# A nanobody against an Actinokineospora aldolase

The surface this nanobody covers is made largely of β-strands and their adjoining loops, with hydrophobic side chains lying among charged ones. It belongs to ketohydroxyglutarate aldolase from Actinokineospora, and the sequence shown may be just one domain of that protein. All structures and outcomes here come from computer modelling, so they are plausible forecasts that no experiment has checked.

Target: MSEDPVERVLVVLADSGLARLPEVVAGLEAAGLRVDEVLDSVGVISGAVAVDAVSALAEVDGVEAIEPITTFQLPEPGSDVQ

Starting nanobody: QVQLVETGGGLVQAGGSLRLSCAASGRTEDILLMAWFRQAPGTEREFVALIFALGTIRYADSVKGRFVISRDNDKNMAYLQMNSLKSEDTAIYYCGALVILGANPGEPILFELYWGQGTQVTVSS

The two are predicted to dock like this:
């Protein structure tokens, strides 16, 4: 994995974004998102992005909100890290 | 492992209100978000609303201003207050929970989506 600081995020899609999912995914990738999973049943895309590029994701057409996944909300990863 | 049970469905006249509840049990500390979906006969399951554990809320355009999602993290409950109901709101309403299973550092987070059995909401004219 990259050694640069990244933030894991959930991208929350607007209804218009769900209707144009391939275009929204492409826009998110162009803005720097590593797309990990598209959870279309909840209208959410999971991925990782450089910390300083998080705000660019919110500007992609079809995106309603960006929810950072922080250690406060996460259990320890499934390994012994931390 | 998370189990979800919806309650509060029923028959209501157009213009009326109804409050749905979703009780989560099991490994509830791993729930990232809870959500409501609905499905009418002959249609695809449609997103209604979601709420993150820290309070971020999202509504479908079709319900904005009429429905209010909330949660009680201490009780592992999510609620959907449905006001100004219309006949097109008739559907089975499903509670969903997106659960974090874990991840190694630098690897993608593993998720699982759990669903309840659904509760019927019928809006009569």

Residues are numbered sequentially along each chain, without an antibody numbering scheme. Every substitution is in the binder, and each variant is built on and compared with the current lead, the best design up to that point.

## The CDR3 backbone and the CDR2 loop

What happens when E107N removes a charge from CDR3? The variant performs on a par with the starting design in silico and is not kept. Both residues hydrogen-bond to target R8 through the backbone, which may explain why the side chain matters little. Binder A103 also meets target L74, to no evident benefit.

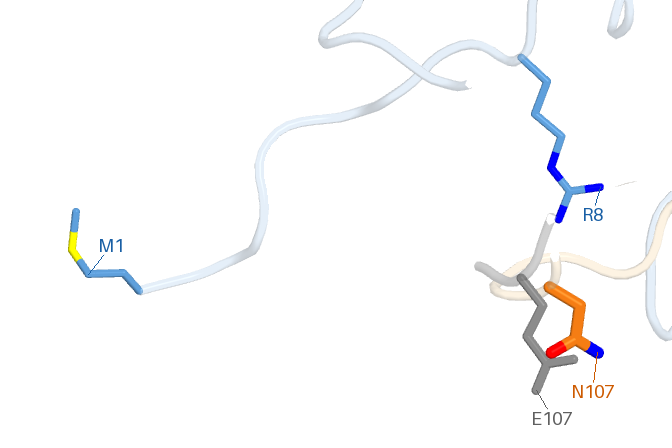
E107N is shown near target M1 and R8, with the old side chain gray, the new one orange and target residues blue. Only one of the repeated predictions is pictured each time, with dashes for its possible hydrogen bonds; the text follows the consensus of the predictions, so the two can differ.

How does L54S, in CDR2, fare? It outperforms the starting design in silico and becomes the current lead. Leucine rests against target F72, whereas serine hydrogen-bonds to target E67, a carboxylate well suited to a hydroxyl partner. The nanobody also repositions, and its I100 trades target L74 for F72. The gain may reflect both the new bond and the new fit.

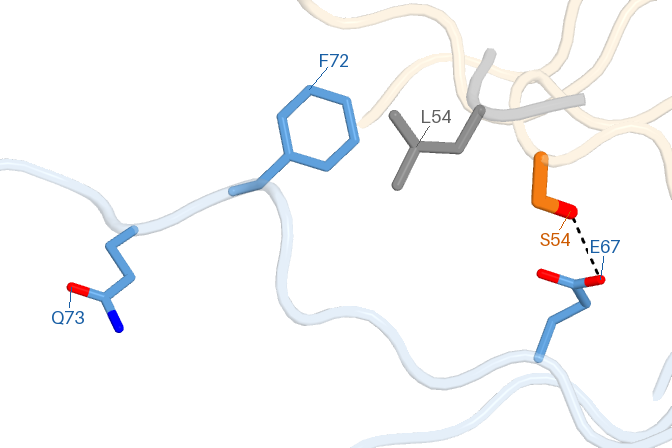
L54S is shown with target E67, F72 and Q73.

## CDR1 and the surrounding contacts

What comes of L32F + Y59D + F111Y? In silico, this variant underperforms the current lead by a wide margin. The binder settles differently, with position 32 leaving target F72 for L10, E67 and I69. Position 111 gives up target L10 and S46 for L39 and a hydrogen bond to E37, while position 59 makes no lasting contact either way. The larger side chains may disturb the fit, but their effects cannot be separated.

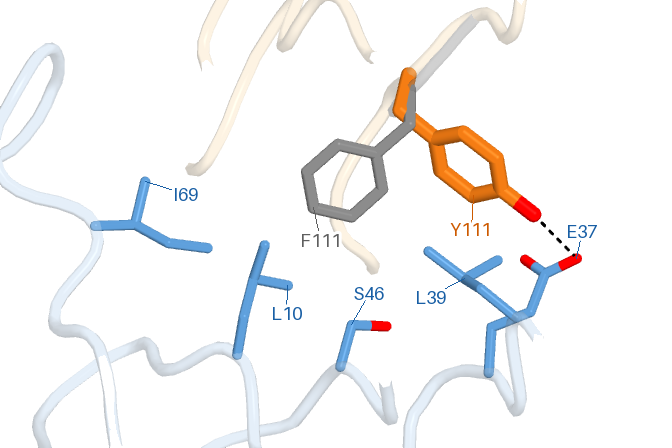
F111Y is shown with target L10, E37, L39, S46 and I69.

How does D30R + I31V + R58Y compare? It underperforms in silico. Binder R58 forms a salt bridge with target D15 and hydrogen-bonds to the backbone of target L13 and V42. Tyrosine loses these bonds and lies against target V12, E64 and A65 as the binder reorients. Binder R30 reaches target P75, and V31 makes no consistent contact. Losing the arginine's polar network is a plausible cost, though it is not isolated.

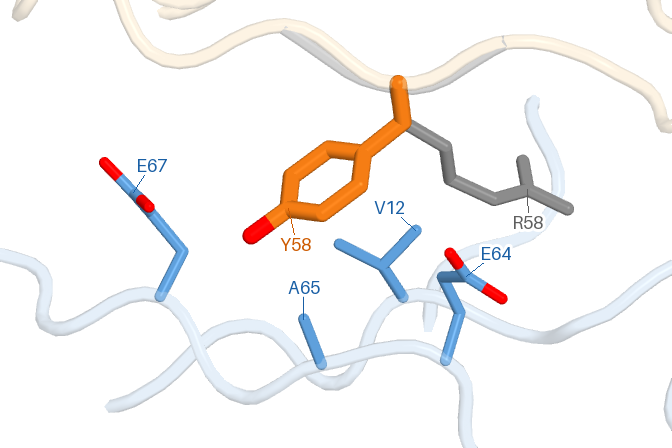
R58Y is shown with target V12, E64, A65 and E67, with the old binder laid onto the new pose.

What does an aromatic ring do in E29F? The variant underperforms the current lead in silico. Glutamate only grazes target F72, and phenylalanine finds no regular partner, while binder I100 loses its own contact with F72. A hydrophobic ring left facing solvent may be a poor exchange for a charged group.

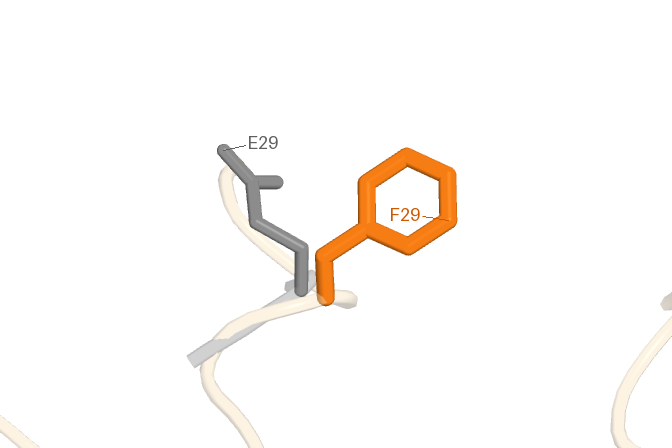
E29F is shown with no target residue close enough to be drawn.

Where does L32Q + I109A leave the design? The pair outperforms the current lead in silico and takes its place. Position 32 moves from target F72 to L10 and hydrogen-bonds to the backbone of target T70, something a leucine side chain cannot do. Alanine at 109 largely gives up isoleucine's contacts with target R8 and I69, but binder A103 now leans on R8. Binder I100 leaves target F72 here too, so that contact seems dispensable. The new bond may help, although neither substitution is tried alone.

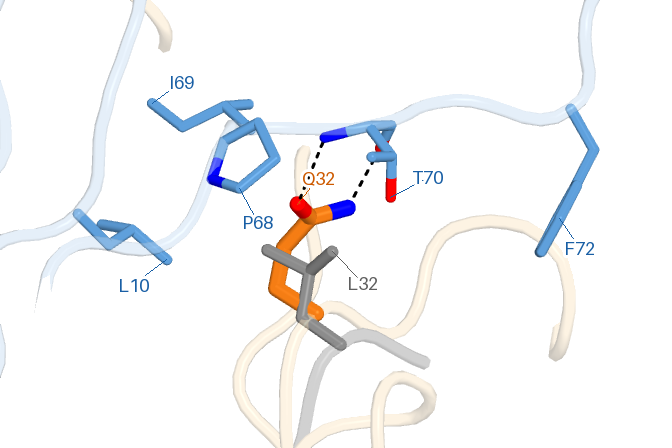
L32Q is shown with target L10, P68, I69, T70 and F72.

## CDR3 and the target's strands

What follows from L33M + P105Y? This combination underperforms in silico. Methionine sits closer against target V42, while tyrosine loses proline's light touch on target R8. Elsewhere, binder F37 leaves target S41, R58 leaves target V12, and D61 loses its backbone hydrogen bond to target D15. Those losses may outweigh the local gain.

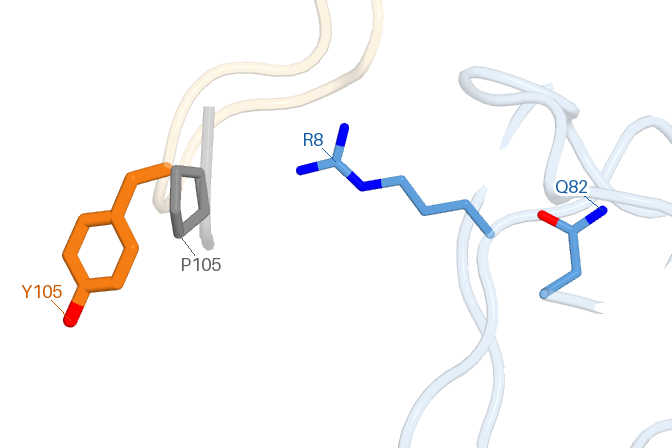
P105Y is shown with target R8 and Q82.

And P105A by itself? It comes out level with the current lead in silico and is not adopted. Alanine brushes target R8 much as proline does, suggesting that the proline ring is not needed here.

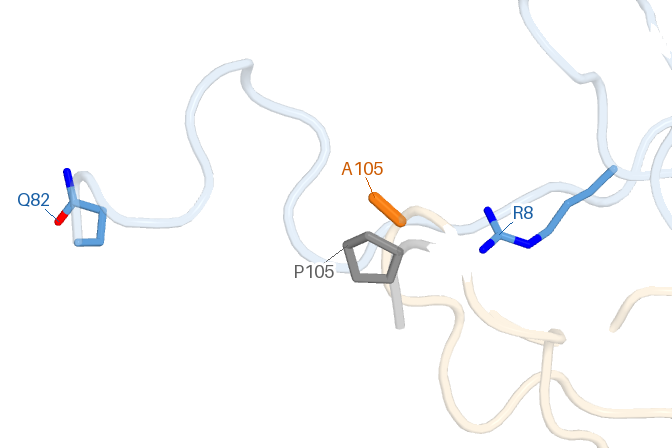
P105A is shown with target R8 and Q82.

What is the effect of F52I + P108L? The variant underperforms heavily in silico. Binder F52 spans target L10, V12 and E67, but isoleucine reaches only E67. Position 108 stays against target D36, binder A103 leaves target R8, and F111 gains a backbone hydrogen bond to target E37. Uncovering the hydrophobic pair L10 and V12 is a likely, though unisolated, cause.

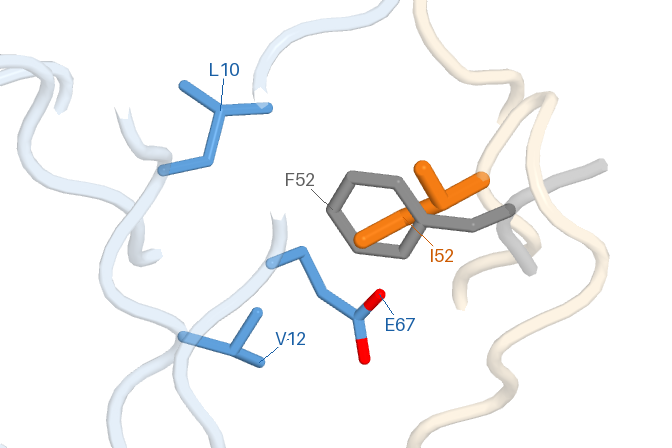
F52I is shown with target L10, V12 and E67.

How does E29Y + I100S + G106R turn out? It underperforms the current lead severely in silico. In this lead, binder E29 rests on target F72, whereas tyrosine merely skims target Q82. Positions 100 and 106 remain marginal contacts, and binder A103 loses target R8. Placing an arginine near that target arginine could add repulsion, but no single cause stands out.

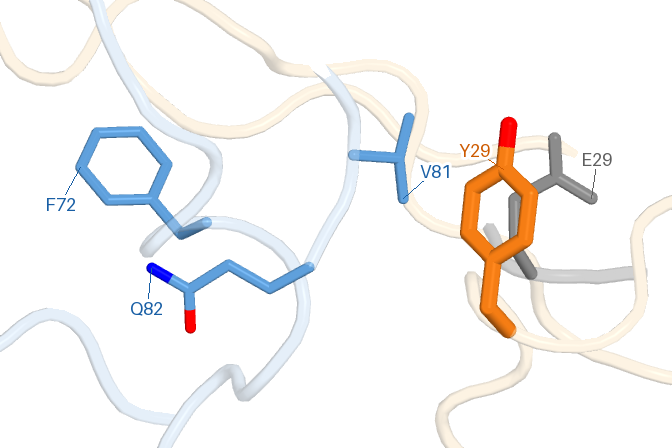
E29Y is shown with target F72, V81 and Q82.

What does L113S do on its own? In silico, it underperforms by a large margin. Leucine covers target V42, while the short, polar serine only just reaches target S41. Binder Q32 also loses target L10. This single substitution suggests that hydrophobic cover over V42 matters to the wider fit.

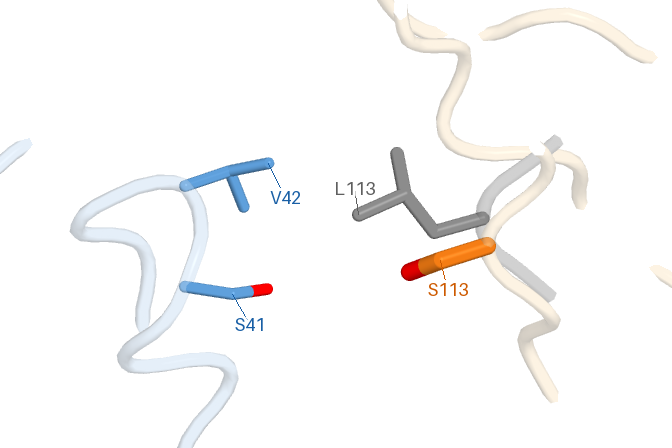
L113S is shown with target S41 and V42.

## The region around target E67 and I69

What results from F52M + S54V + P105G? The variant greatly underperforms the current lead in silico. Methionine keeps phenylalanine's partners, target L10, V12 and E67, and glycine gains a backbone hydrogen bond to target R8. Valine still touches target E67 but has no hydroxyl to bond with it. That loss fits the earlier L54S result, though the other substitutions may contribute.

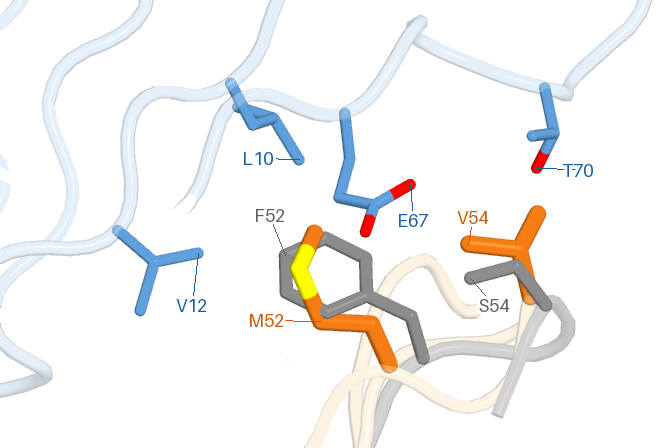
F52M + S54V is shown with target L10, V12, E67 and T70.

How does the loop respond to T56P? The design underperforms sharply in silico. Proline stays against target E67 but loses threonine's hydrogen bond to it, and binder Q32 loses its bond to the target T70 backbone. Proline has neither a hydroxyl nor a backbone NH, and it restricts loop shape, so both lost bonding and distortion are plausible causes.

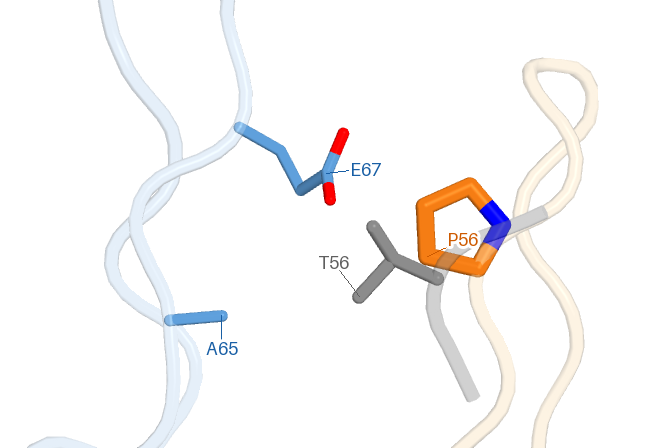
T56P is shown with target A65 and E67.

What about Y59I + I100L + P105A? Together they outperform the current lead in silico, and all are carried forward. Isoleucine at 100 only grazes target I69, T70 and T71, while leucine, which branches farther from the backbone, nestles against I69 and T71. Position 59 loses a faint contact with target D15, position 105 still brushes target R8, and binder L50 gains target V42. Since P105A alone changes little, the other substitutions probably matter more, but their shares are unknown.

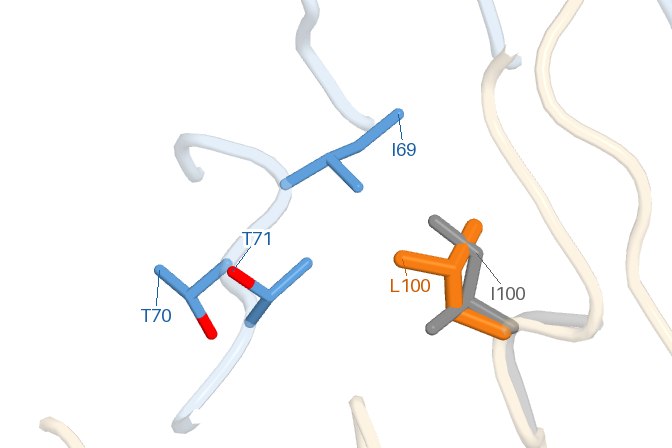
I100L is shown with target I69, T70 and T71.

How does F52W + T56N perform? It substantially underperforms the new lead in silico. Tryptophan keeps phenylalanine's contacts and adds target V44, and asparagine still hydrogen-bonds to target E67, though without threonine's close packing. However, binder L50 and R58 lose their interactions with target V42, and D61 eases away from target D15. The bigger ring may crowd its neighbours, although T56N could share the blame.

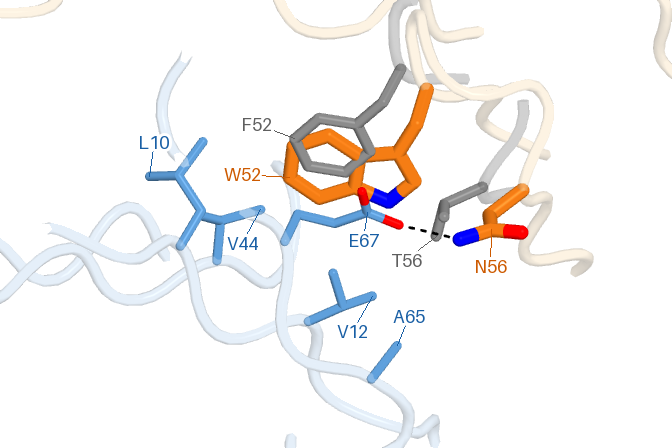
F52W + T56N is shown with target L10, V12, V44, A65 and E67.

## The hydrophobic patch from target L10 to V42

What happens when L98A shortens a CDR3 side chain? The variant underperforms in silico. Alanine loses leucine's contact with target L39, and binder T56, A103 and L113 lose their packing against target E67, R8 and V42, respectively. New backbone hydrogen bonds, from binder G102 to target R8 and from A109 to target D36 and S46, apparently fail to compensate.

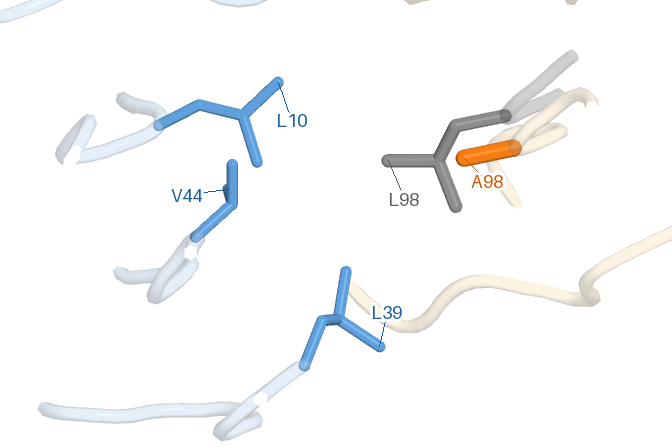
L98A is shown with target L10, L39 and V44.

What do the conservative substitutions D30E + L113V bring? In silico, they underperform the current lead by a long way. Valine still touches target V42, and position 30 loses only a slight contact with target F72. Binder L50 leaves target V42 and A103 leaves target R8, while L98 gains target L10. These changes do not clearly explain so large a drop, though it echoes L113S.

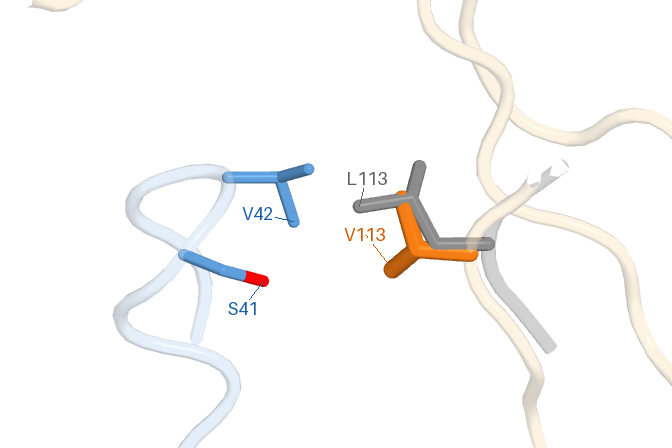
L113V is shown with target S41 and V42.

How does E29M + F52K + E107Q work out? This variant also underperforms drastically in silico. Lysine forms a salt bridge with target E67 but abandons target L10 and V12. Methionine at 29 loses target F72, binder D61 packs less against target D15, and glutamine at 107 keeps the backbone bond to target R8. The salt bridge seems insufficient to offset the lost packing.

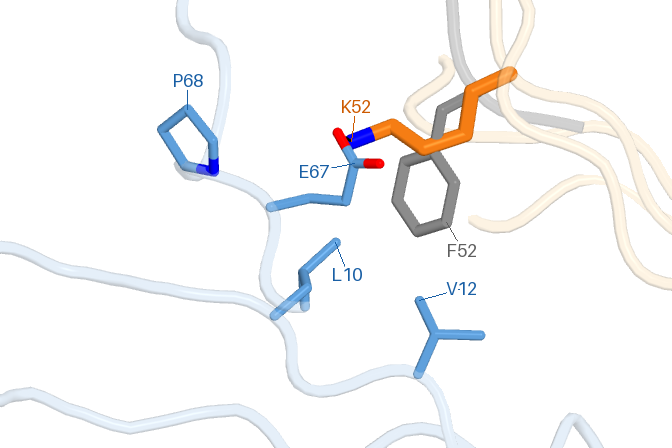
F52K is shown with target L10, V12, E67 and P68.

What if the ring moves along CDR2, in L50F + F52L + G106I? The result underperforms the current lead very markedly in silico. Phenylalanine at 50 extends from target V42 to V12 and V44, but leucine at 52 retains only target E67, losing L10 and V12. Isoleucine at 106 skims target R8 and R34, binder A103 leaves R8, and F111 gains a backbone bond to target E37. A ring at 50 does not appear to replace one at 52, at least in this combination.

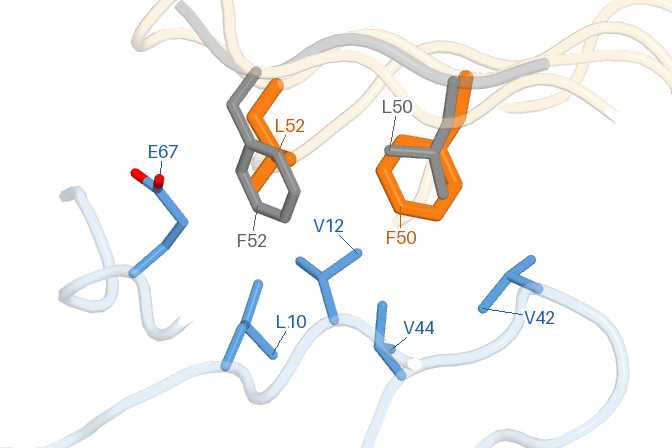
L50F + F52L is shown with target L10, V12, V42, V44 and E67.

## The interface as a whole

The best design carries L32Q + L54S + Y59I + I100L + P105A + I109A. It far outperforms the starting nanobody in silico, and its interface is predicted with confidence.

Final nanobody: QVQLVETGGGLVQAGGSLRLSCAASGRTEDIQLMAWFRQAPGTEREFVALIFASGTIRIADSVKGRFVISRDNDKNMAYLQMNSLKSEDTAIYYCGALVLLGANAGEPALFELYWGQGTQVTVSS

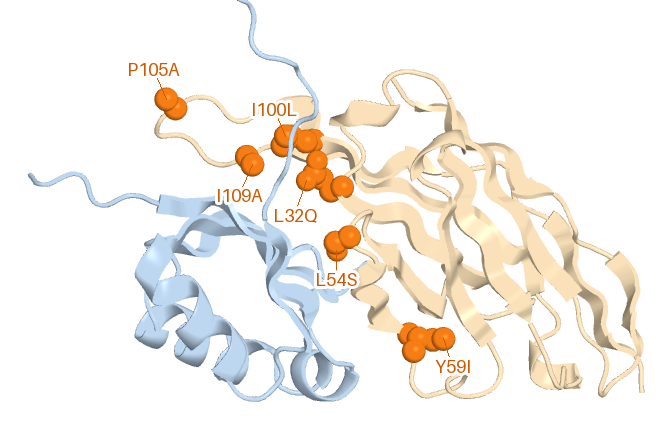
The final complex is shown with the target pale blue, the binder pale orange and the side chains that differ from the start as orange spheres.

The predictions favor hydrophobic cover over target L10, V12, L39 and V42, supplied by binder F37, L50, F52, L98, F111 and L113. Shrinking L98 or making L113 small and polar is costly even without other changes. Every variant replacing F52 does much worse, although each carries additional substitutions.

Around this patch, they favor well-placed hydrogen-bond donors. The clearest case is the pair of small hydroxyl side chains, binder S54 and T56, at target E67. With less direct evidence, they also favor glutamine at 32 for the target T70 backbone, arginine at 58 for target D15 and nearby backbone, and leucine at 100 against target I69 and T71. Target R8 is held largely through backbone bonds, and modest substitutions at binder 105 and 107 are tolerated.

The modelled results argue against proline at 56, an aromatic ring at 29, and giving up established hydrophobic packing in exchange for new polar contacts.